The target was a PD-(D/E)XK endonuclease-like domain-containing protein from Actinomycetota. Its binding site comprised a largely hydrophobic β-sheet face, an exposed strand edge and neighbouring proline-rich loops. A 63-residue minibinder laid its first helix across the face and paired its first strand with the edge.

Target sequence: MEDIATLIVHHLQSDDPLRPWADNLARTLNNASLLGHLEGFVDLIARVPNPDGSWRYVVVDYKTNNLTPTGEVPRVEHYGPENLAKAMGDHHYPLQALLYSVALHRYLRYRIPDYSPQVHLGGIAYLFLRGMAGPEVPQPNPSPWGVFSWRPPVALIEELCGLLHGQQSGRSEVPQ

Starting binder sequence: QLSLKLLLYIMAIIAMIADEMPEEKQKVPVELLYKDGDKWKELSAEVDIERTEDGTSFTVKEN

Folding the sequences together gives this model.
């Protein structure tokens, strides 16, 4: 079970926004606690095009977290990329994202005859609703306000899928 | 007619991929599979992306 934290650290690039979270993972959670964070319900899957015209599938989940510091007026920059990455780590949401990715991987492998995870796995989008702007607000480049997206390495998803074999029953639900 | 929740999901997805779609005008298909109560539902939409000197606009049309 200590393999989960080690596996995550092994696969993440040094410049991944979640790297600081991954580096501290073994110190902040034991393996039993890590398994407790591997739960959730997939409520929405989107299919959107890749630049080359093929399809990718993205799991979308929303969060109602208030990231405004106590006593301050809410501002959209409280939901900028650094603050979102910290919130993701503080709540261990990347563990949930990996579970969603494994569930989607298993589903698509079964459904799509020419399945290629490098092509078809589009990652996870977390929508921090309190930081999202309406359609009339210009979206900043490269990251929109309130949206944290993460595309976990395919090798990590595949290895986690193997480790979690027999443990996945009933924790994640995708369309049948 | 799109619910507010579904519209926000579509806007978030389009905002996430907008940098990969640099053309002045393009139509991006989006298909959603979402859970409503005990049932899975499907929605098809098309998003028109138009880039102008004043900014980028997104128009969502349910198919």
């Amino acid at each position: 079970m200590e393999d989960i934290a080690t596996l995550i650290v092994h696969h993440l690039q040094s410049d991944d926004p979640l790297r600081p979270w991954a580096d501290n993972l073994a110190r902040t959670l034991n393996n039993a606690s890590l398994l407790g964070h591997l739960e959730g319900f997939v409520d929405l899957i989107a299919r959107v095009p890749n630049p080359d015209g093929s399809w990718r599938y993205v799991v979308v989940d929303y969060k109602t977290n208030n990231l405004t510091p106590t006593g301050e007026v809410p501002r959209v920059e409280h939901y900028g990329p650094e603050n979102l990455a910290k919130a993701m780590g503080d709540h261990h949401y990347p563990l949930q994202a990996l579970l969603y990715s494994v569930a989607l991987h298993r589903y698509l492998r079964y459904r799509i005859p020419d399945y290629s995870p490098q092509v078809h796995l589009g990652g996870i989008a977390y929508l921090f609703l309190r930081g999202m702007a309406g359609p009339e607000v210009p979206q900043p480049n490269p990251s929109p306000w309130g949206v944290f997206s993460w595309r976990p390495p395919v090798a990590l998803i595949e290895e986690l899928c193997g480790l979690l074999h027999g443990q996945q029953s009933g924790r994640s639900e995708v369309p049948q | 007619q799109l619910s507010l929740k579904l519209l926000l999901y579509i806007m978030a997805i389009i905002a996430m991929i907008a940098d990969e779609m640099p053309e002045e005008k393009q139509k991006v298909p989006v298909e959603l599979l979402y859970k409503d109560g005990d049932k899975w539902k499907e929605l098809s939409a098309e998003v028109d992306i138009e880039r102008t000197e004043d900014g980028t606009s997104f128009t969502v049309k349910e198919n």

All structures were computer models, and effects on binding were predicted from their interfaces, not measured. Each trial mutated the best binder so far, called the template.

## Trial 1: Positions 12 and 13

Engineered into the starting template, A to E at position 12 and I to E at position 13 loosened predicted binding. These helix residues had rested against target L127 and against target A46, V48 and V60, respectively. In the shifted pose, E12 had no lasting contact and E13 lay against target P144. Burying carboxylates on a hydrophobic face was probably too costly.

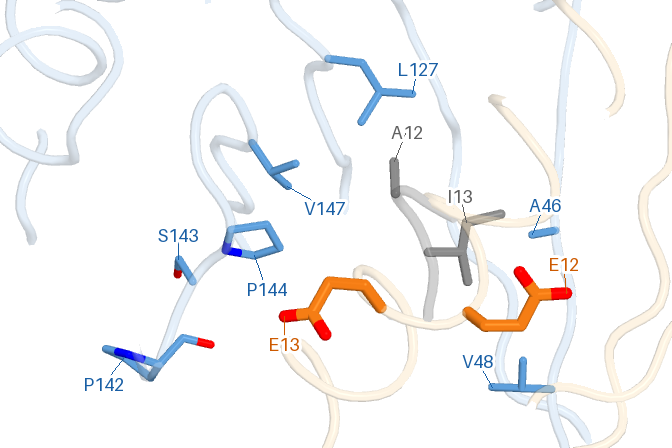
A12E and I13E near target A46, V48, L127 and P144, with old side chains gray, new ones orange and target residues blue. Here and below, any dashes link polar atoms that lie close in one sampled model; the text goes by what most predictions agree on, which may be fewer bonds.

## Trial 2: Positions 5 and 35

With K to R at position 5 and K to F at position 35, the binder was predicted to be as tight as the template. Helix residue 5 now only grazed target Y62, against which it had packed. Strand residue 35 kept its backbone hydrogen bond to target D43, an interaction that requires no particular side chain.

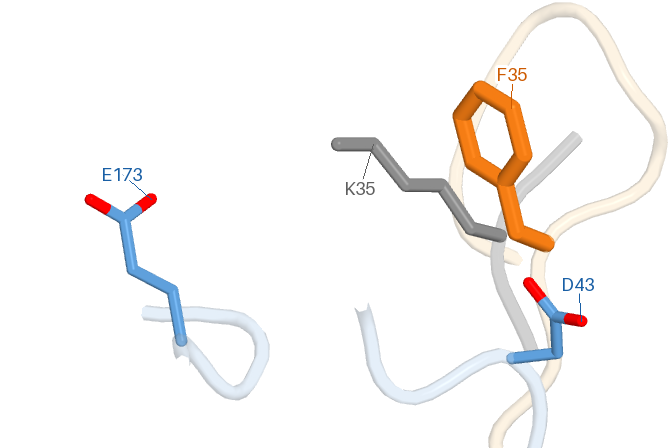
K35F beside target D43 and E173.

## Trial 3: Positions 33 and 52

When L to F at position 33 and T to D at position 52 were introduced, predicted binding improved. Strand residue 33 kept its backbone bond to target I45, while its packing moved from target P175 to I45. Loop residue 52 made no stable contact in either form. The ring may have covered the strand edge better, although neither mutation was tested alone. This variant became the template.

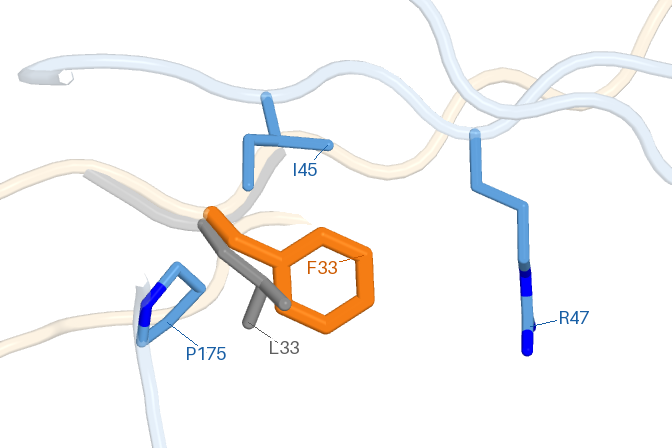
L33F among target I45, R47 and P175.

## Trial 4: Positions 32 and 56

Carrying L to R at position 32 and T to I at position 56, the binder was predicted to bind far worse than the template. In the first strand, L32 had packed against target A46; in the third, T56 had brushed target Q139 and P140. The variant could not be placed reliably, so new contacts were unknown. A charge in place of the nonpolar L32 was a plausible cause.

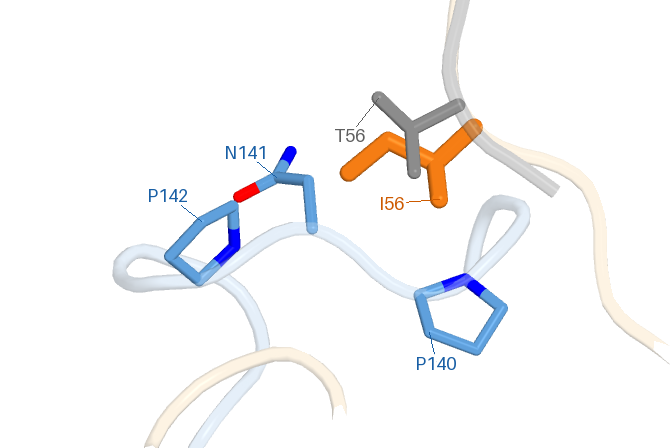
T56I, overlaid on the earlier pose, near target P140, N141 and P142.

## Trial 5: Positions 21 and 33

Together, M to L at position 21 and F to L at position 33 weakened modelled binding. Loop residue 21 lost its contact with target P49, and residue 33 returned from packing on target I45 to P175. Either change could have outweighed the helix's new contacts with target G134 and P135.

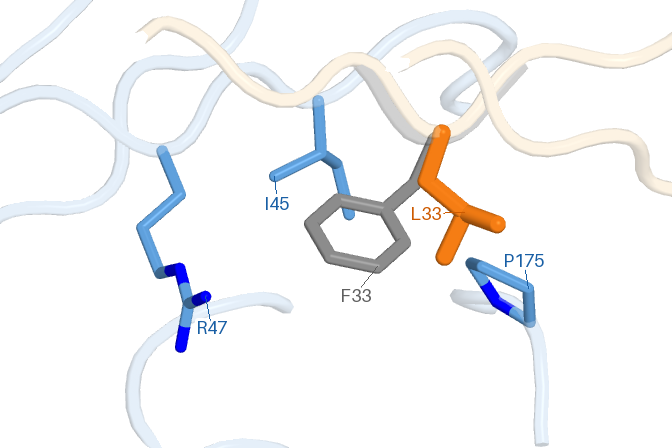
F33L among target I45, R47 and P175.

## Trial 6: Position 35

The mutation K to N at position 35 gave a binder predicted to be about as tight as the template. The backbone bond to target D43 dwindled to a marginal contact, suggesting that this end of the strand pairing contributed little.

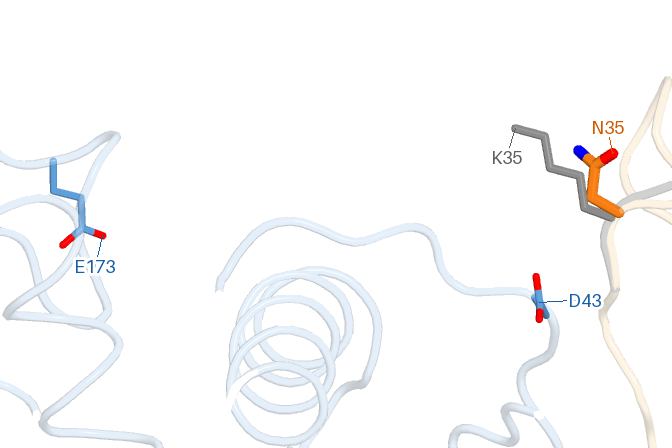
K35N beside target D43 and E173.

## Trial 7: Positions 33 and 40

When F to L at position 33 and W to M at position 40 were introduced, predicted binding declined. Residue 33 kept only its backbone bond to target I45. In the second strand, W40 had covered target D43, V174 and P175, whereas M40 made no persistent contact. Removing two rings probably left this patch poorly covered.

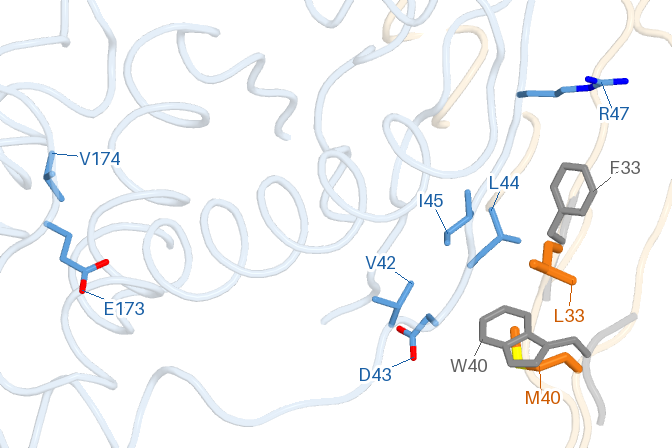
F33L and W40M near target D43, I45, R47 and V174.

## Trial 8: Positions 33 and 56

Carrying F to T at position 33 and T to I at position 56, the binder was expected to bind like the template. T33 held the backbone bond to target I45 but packed on target P175 instead. I56 went from glancing contact to a backbone bond with target Q139 and packing on N141, perhaps offsetting the lost ring. Its tolerance here pointed to R32 as the likelier problem in trial 4.

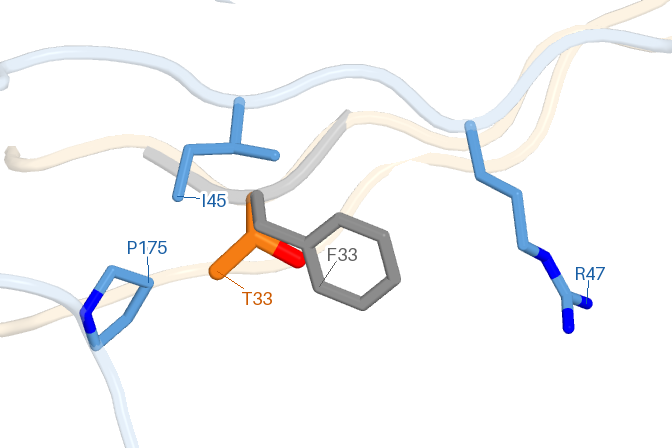
F33T among target I45, R47 and P175.

## Trial 9: Position 12

Engineered into the template, A to L at position 12 tightened predicted binding. A12 had packed on target L127, yet L12 had no steady partner, so direct contact did not explain the gain. The pose shifted: binder Y9 left target L44, V60 and L127 for M132 and G134, and binder L2 reached target Y62. The bulkier residue may have favored a different seating of the helix. The mutation was carried forward.

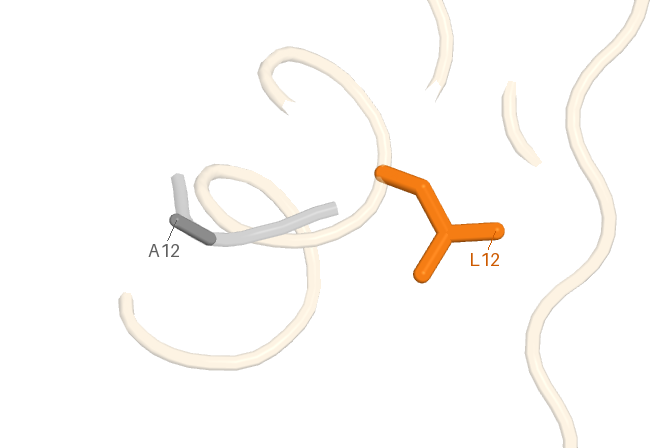
A12L, with the old binder overlaid on the new pose and no target residue close enough to draw.

## Trial 10: Position 14

With I to L at position 14, the binder was predicted to be looser than the template. Both isomers packed from the helix onto target A46 and V60, so the contacts offered no clear explanation. Isoleucine's branching may simply have fitted this surface better.

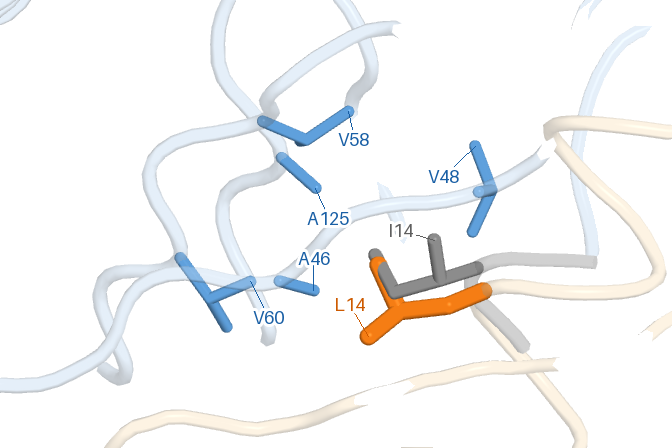
I14L against target A46, V48, V58 and V60.

## Trial 11: Positions 33 and 35

When F to Y at position 33 and K to L at position 35 were introduced, predicted binding held steady. F33 had lain against target R47 and P175; Y33 left P175 but added a hydrogen bond to R47. L35 reproduced the lysine's backbone bond and packing with target D43, again suggesting a permissive position.

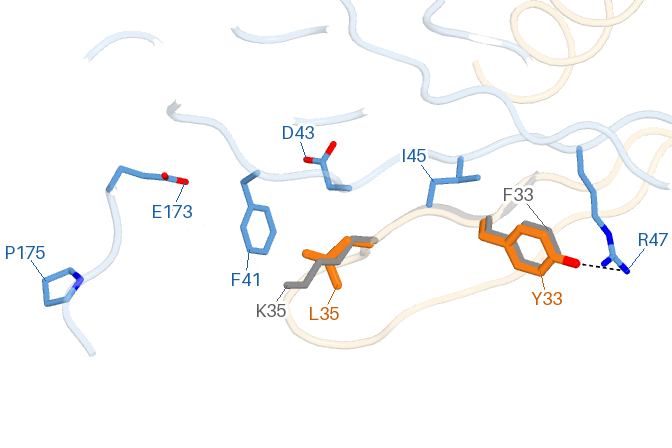
F33Y and K35L near target D43, I45, R47 and P175.

## Trial 12: Position 32

Carrying L to Y at position 32, the binder was predicted to bind far worse than the template. Tyrosine met the same target residues, L44 and A46, but the pose shifted, and binder L2 and I10 lost their contacts with target Y62 and L44, respectively. The larger, polar-tipped ring probably did not fit between the sheet and the helix.

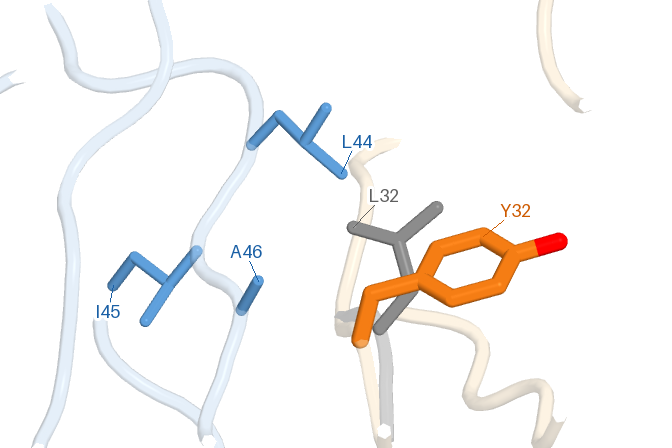
L32Y against target L44, I45 and A46.

## Trial 13: Position 33

On its own, F to Y at position 33 preserved modelled binding. Y33 retained the backbone bond to target I45 and the packing on target R47 and P175, and added a hydrogen bond to R47. Such a bond competes with water, which may explain why it brought no gain.

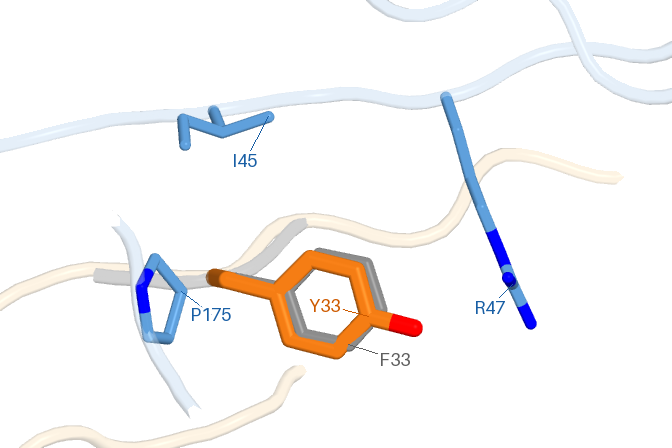
F33Y among target I45, R47 and P175.

## Trial 14: Positions 16 and 20

The pair M to E at position 16 and E to K at position 20 produced a binder predicted to be looser than the template. Helix residue M16 had packed on target P144, which E16 scarcely reached. Loop residue E20 had formed salt bridges with target R56 and R151, and K20 lost both, as expected of like charges. Either loss could have contributed.

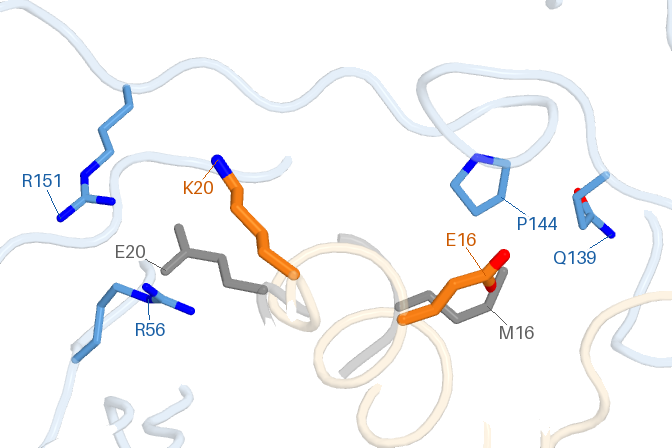
M16E and E20K near target R56, Q139, P144 and R151.

## Trial 15: Positions 17 and 31

When I to K at position 17 and E to F at position 31 were introduced, predicted binding fell sharply. Helix residue I17 had lightly touched a mostly nonpolar patch; K17 packed there on target P144 and V147 and hydrogen-bonded to S143. Strand residue F31 kept the backbone bond to target R47 and the packing on R47 and W55, but lost the salt bridge to R47. That loss, a partly buried lysine, or both probably explained the fall.

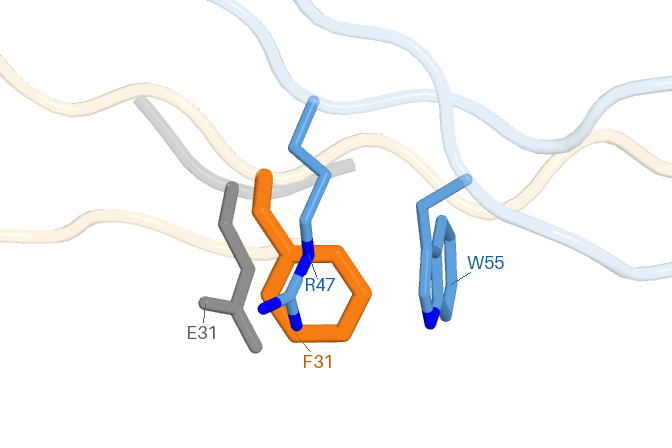
E31F beside target R47 and W55.

## Trial 16: Positions 5 and 55

Carrying K to R at position 5 and G to Y at position 55, the binder was predicted to bind better than the template. Neither K5 nor R5 engaged the target, nor had the loop residue G55. Y55 packed on target P138, Q139 and P140, and its backbone bonded to target N141. Aromatic rings stack well on proline, making Y55 the likelier contributor, although it was not tested alone. Both mutations entered the template.

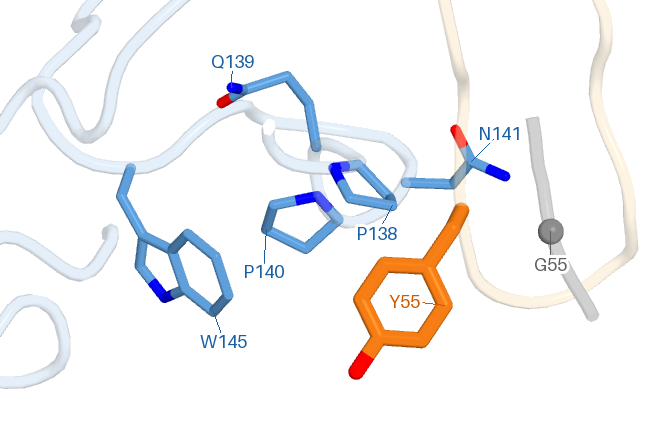
G55Y near target P138, Q139, P140 and N141, with the old binder overlaid on the new pose.

## Trial 17: Position 18

Engineered into the template, A to L at position 18 loosened predicted binding. Helix residue A18 had packed on target V48; leucine added packing on target V58 and a backbone hydrogen bond to R56. However, binder E20 lost its salt bridge to target R151, suggesting that the extra bulk disturbed the end of the helix.

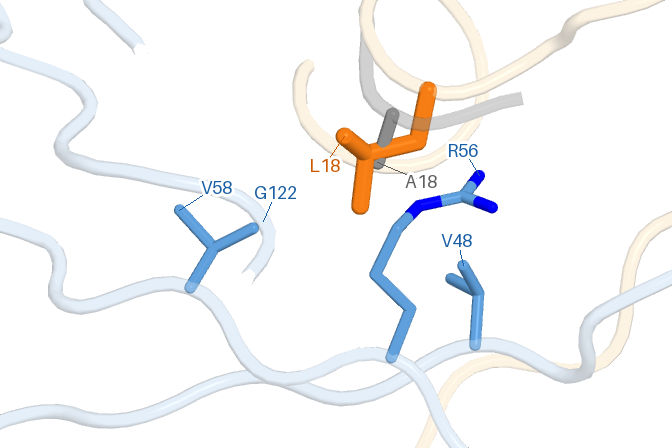
A18L among target V48, R56 and V58.

## Trial 18: Positions 8 and 9

With L to Y at position 8 and Y to Q at position 9, the binder was predicted to be looser than the template. Helix position 8 made no lasting contact either way. Q9 kept tyrosine's packing on target M132 and G134 and its hydrogen bond to the A133 backbone, but lost the packing on P135 and the bond to G134. The missing ring was the more probable cause.

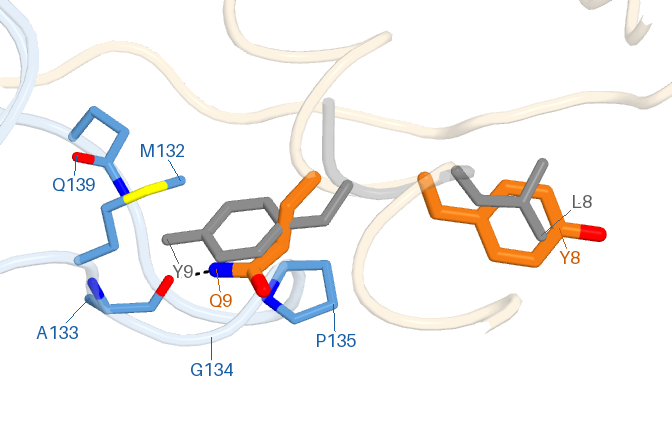
L8Y and Y9Q near target M132, A133, G134 and P135.

## The resulting binder

The best design came from trial 16 and carried R5, L12, F33, D52 and Y55. It was predicted to bind far better than the starting binder, with a confidently modelled interface.

Final binder sequence: QLSLRLLLYIMLIIAMIADEMPEEKQKVPVELFYKDGDKWKELSAEVDIERDEDYTSFTVKEN

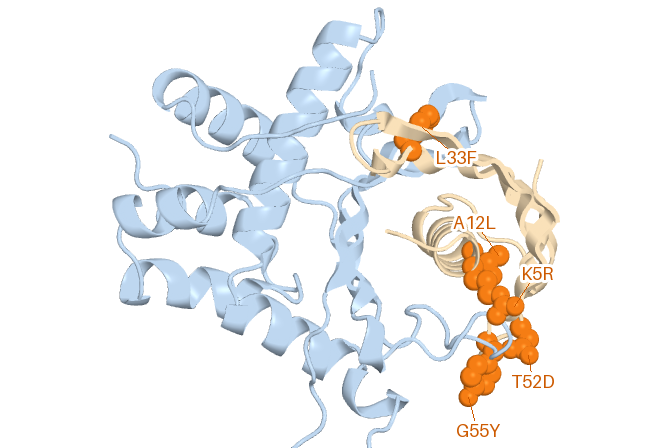
The final complex, with the target pale blue, the binder pale orange and side chains differing from the start as orange spheres.

The predictions favored a binder whose strand paired with target D43, I45 and R47 while its helix covered the sheet with nonpolar residues, including I10, I13, I14, M16 and I17. Shape mattered: the binder did best with leucine at 12 and 32, isoleucine at 14 and a small alanine at 18. At the margins, the favored designs placed binder rings near target prolines: Y9 by P135, Y55 by P138 and P140, and W40 with F33 or Y33 by P175. Acidic binder residues belonged at 20, facing target R56 and R151, and at 31, facing R47. Position 35 accepted varied side chains.

The predictions argued against charges on the hydrophobic face, extra bulk at binder positions 18 and 32, and loss of those salt bridges, although the evidence on charge came from paired mutations.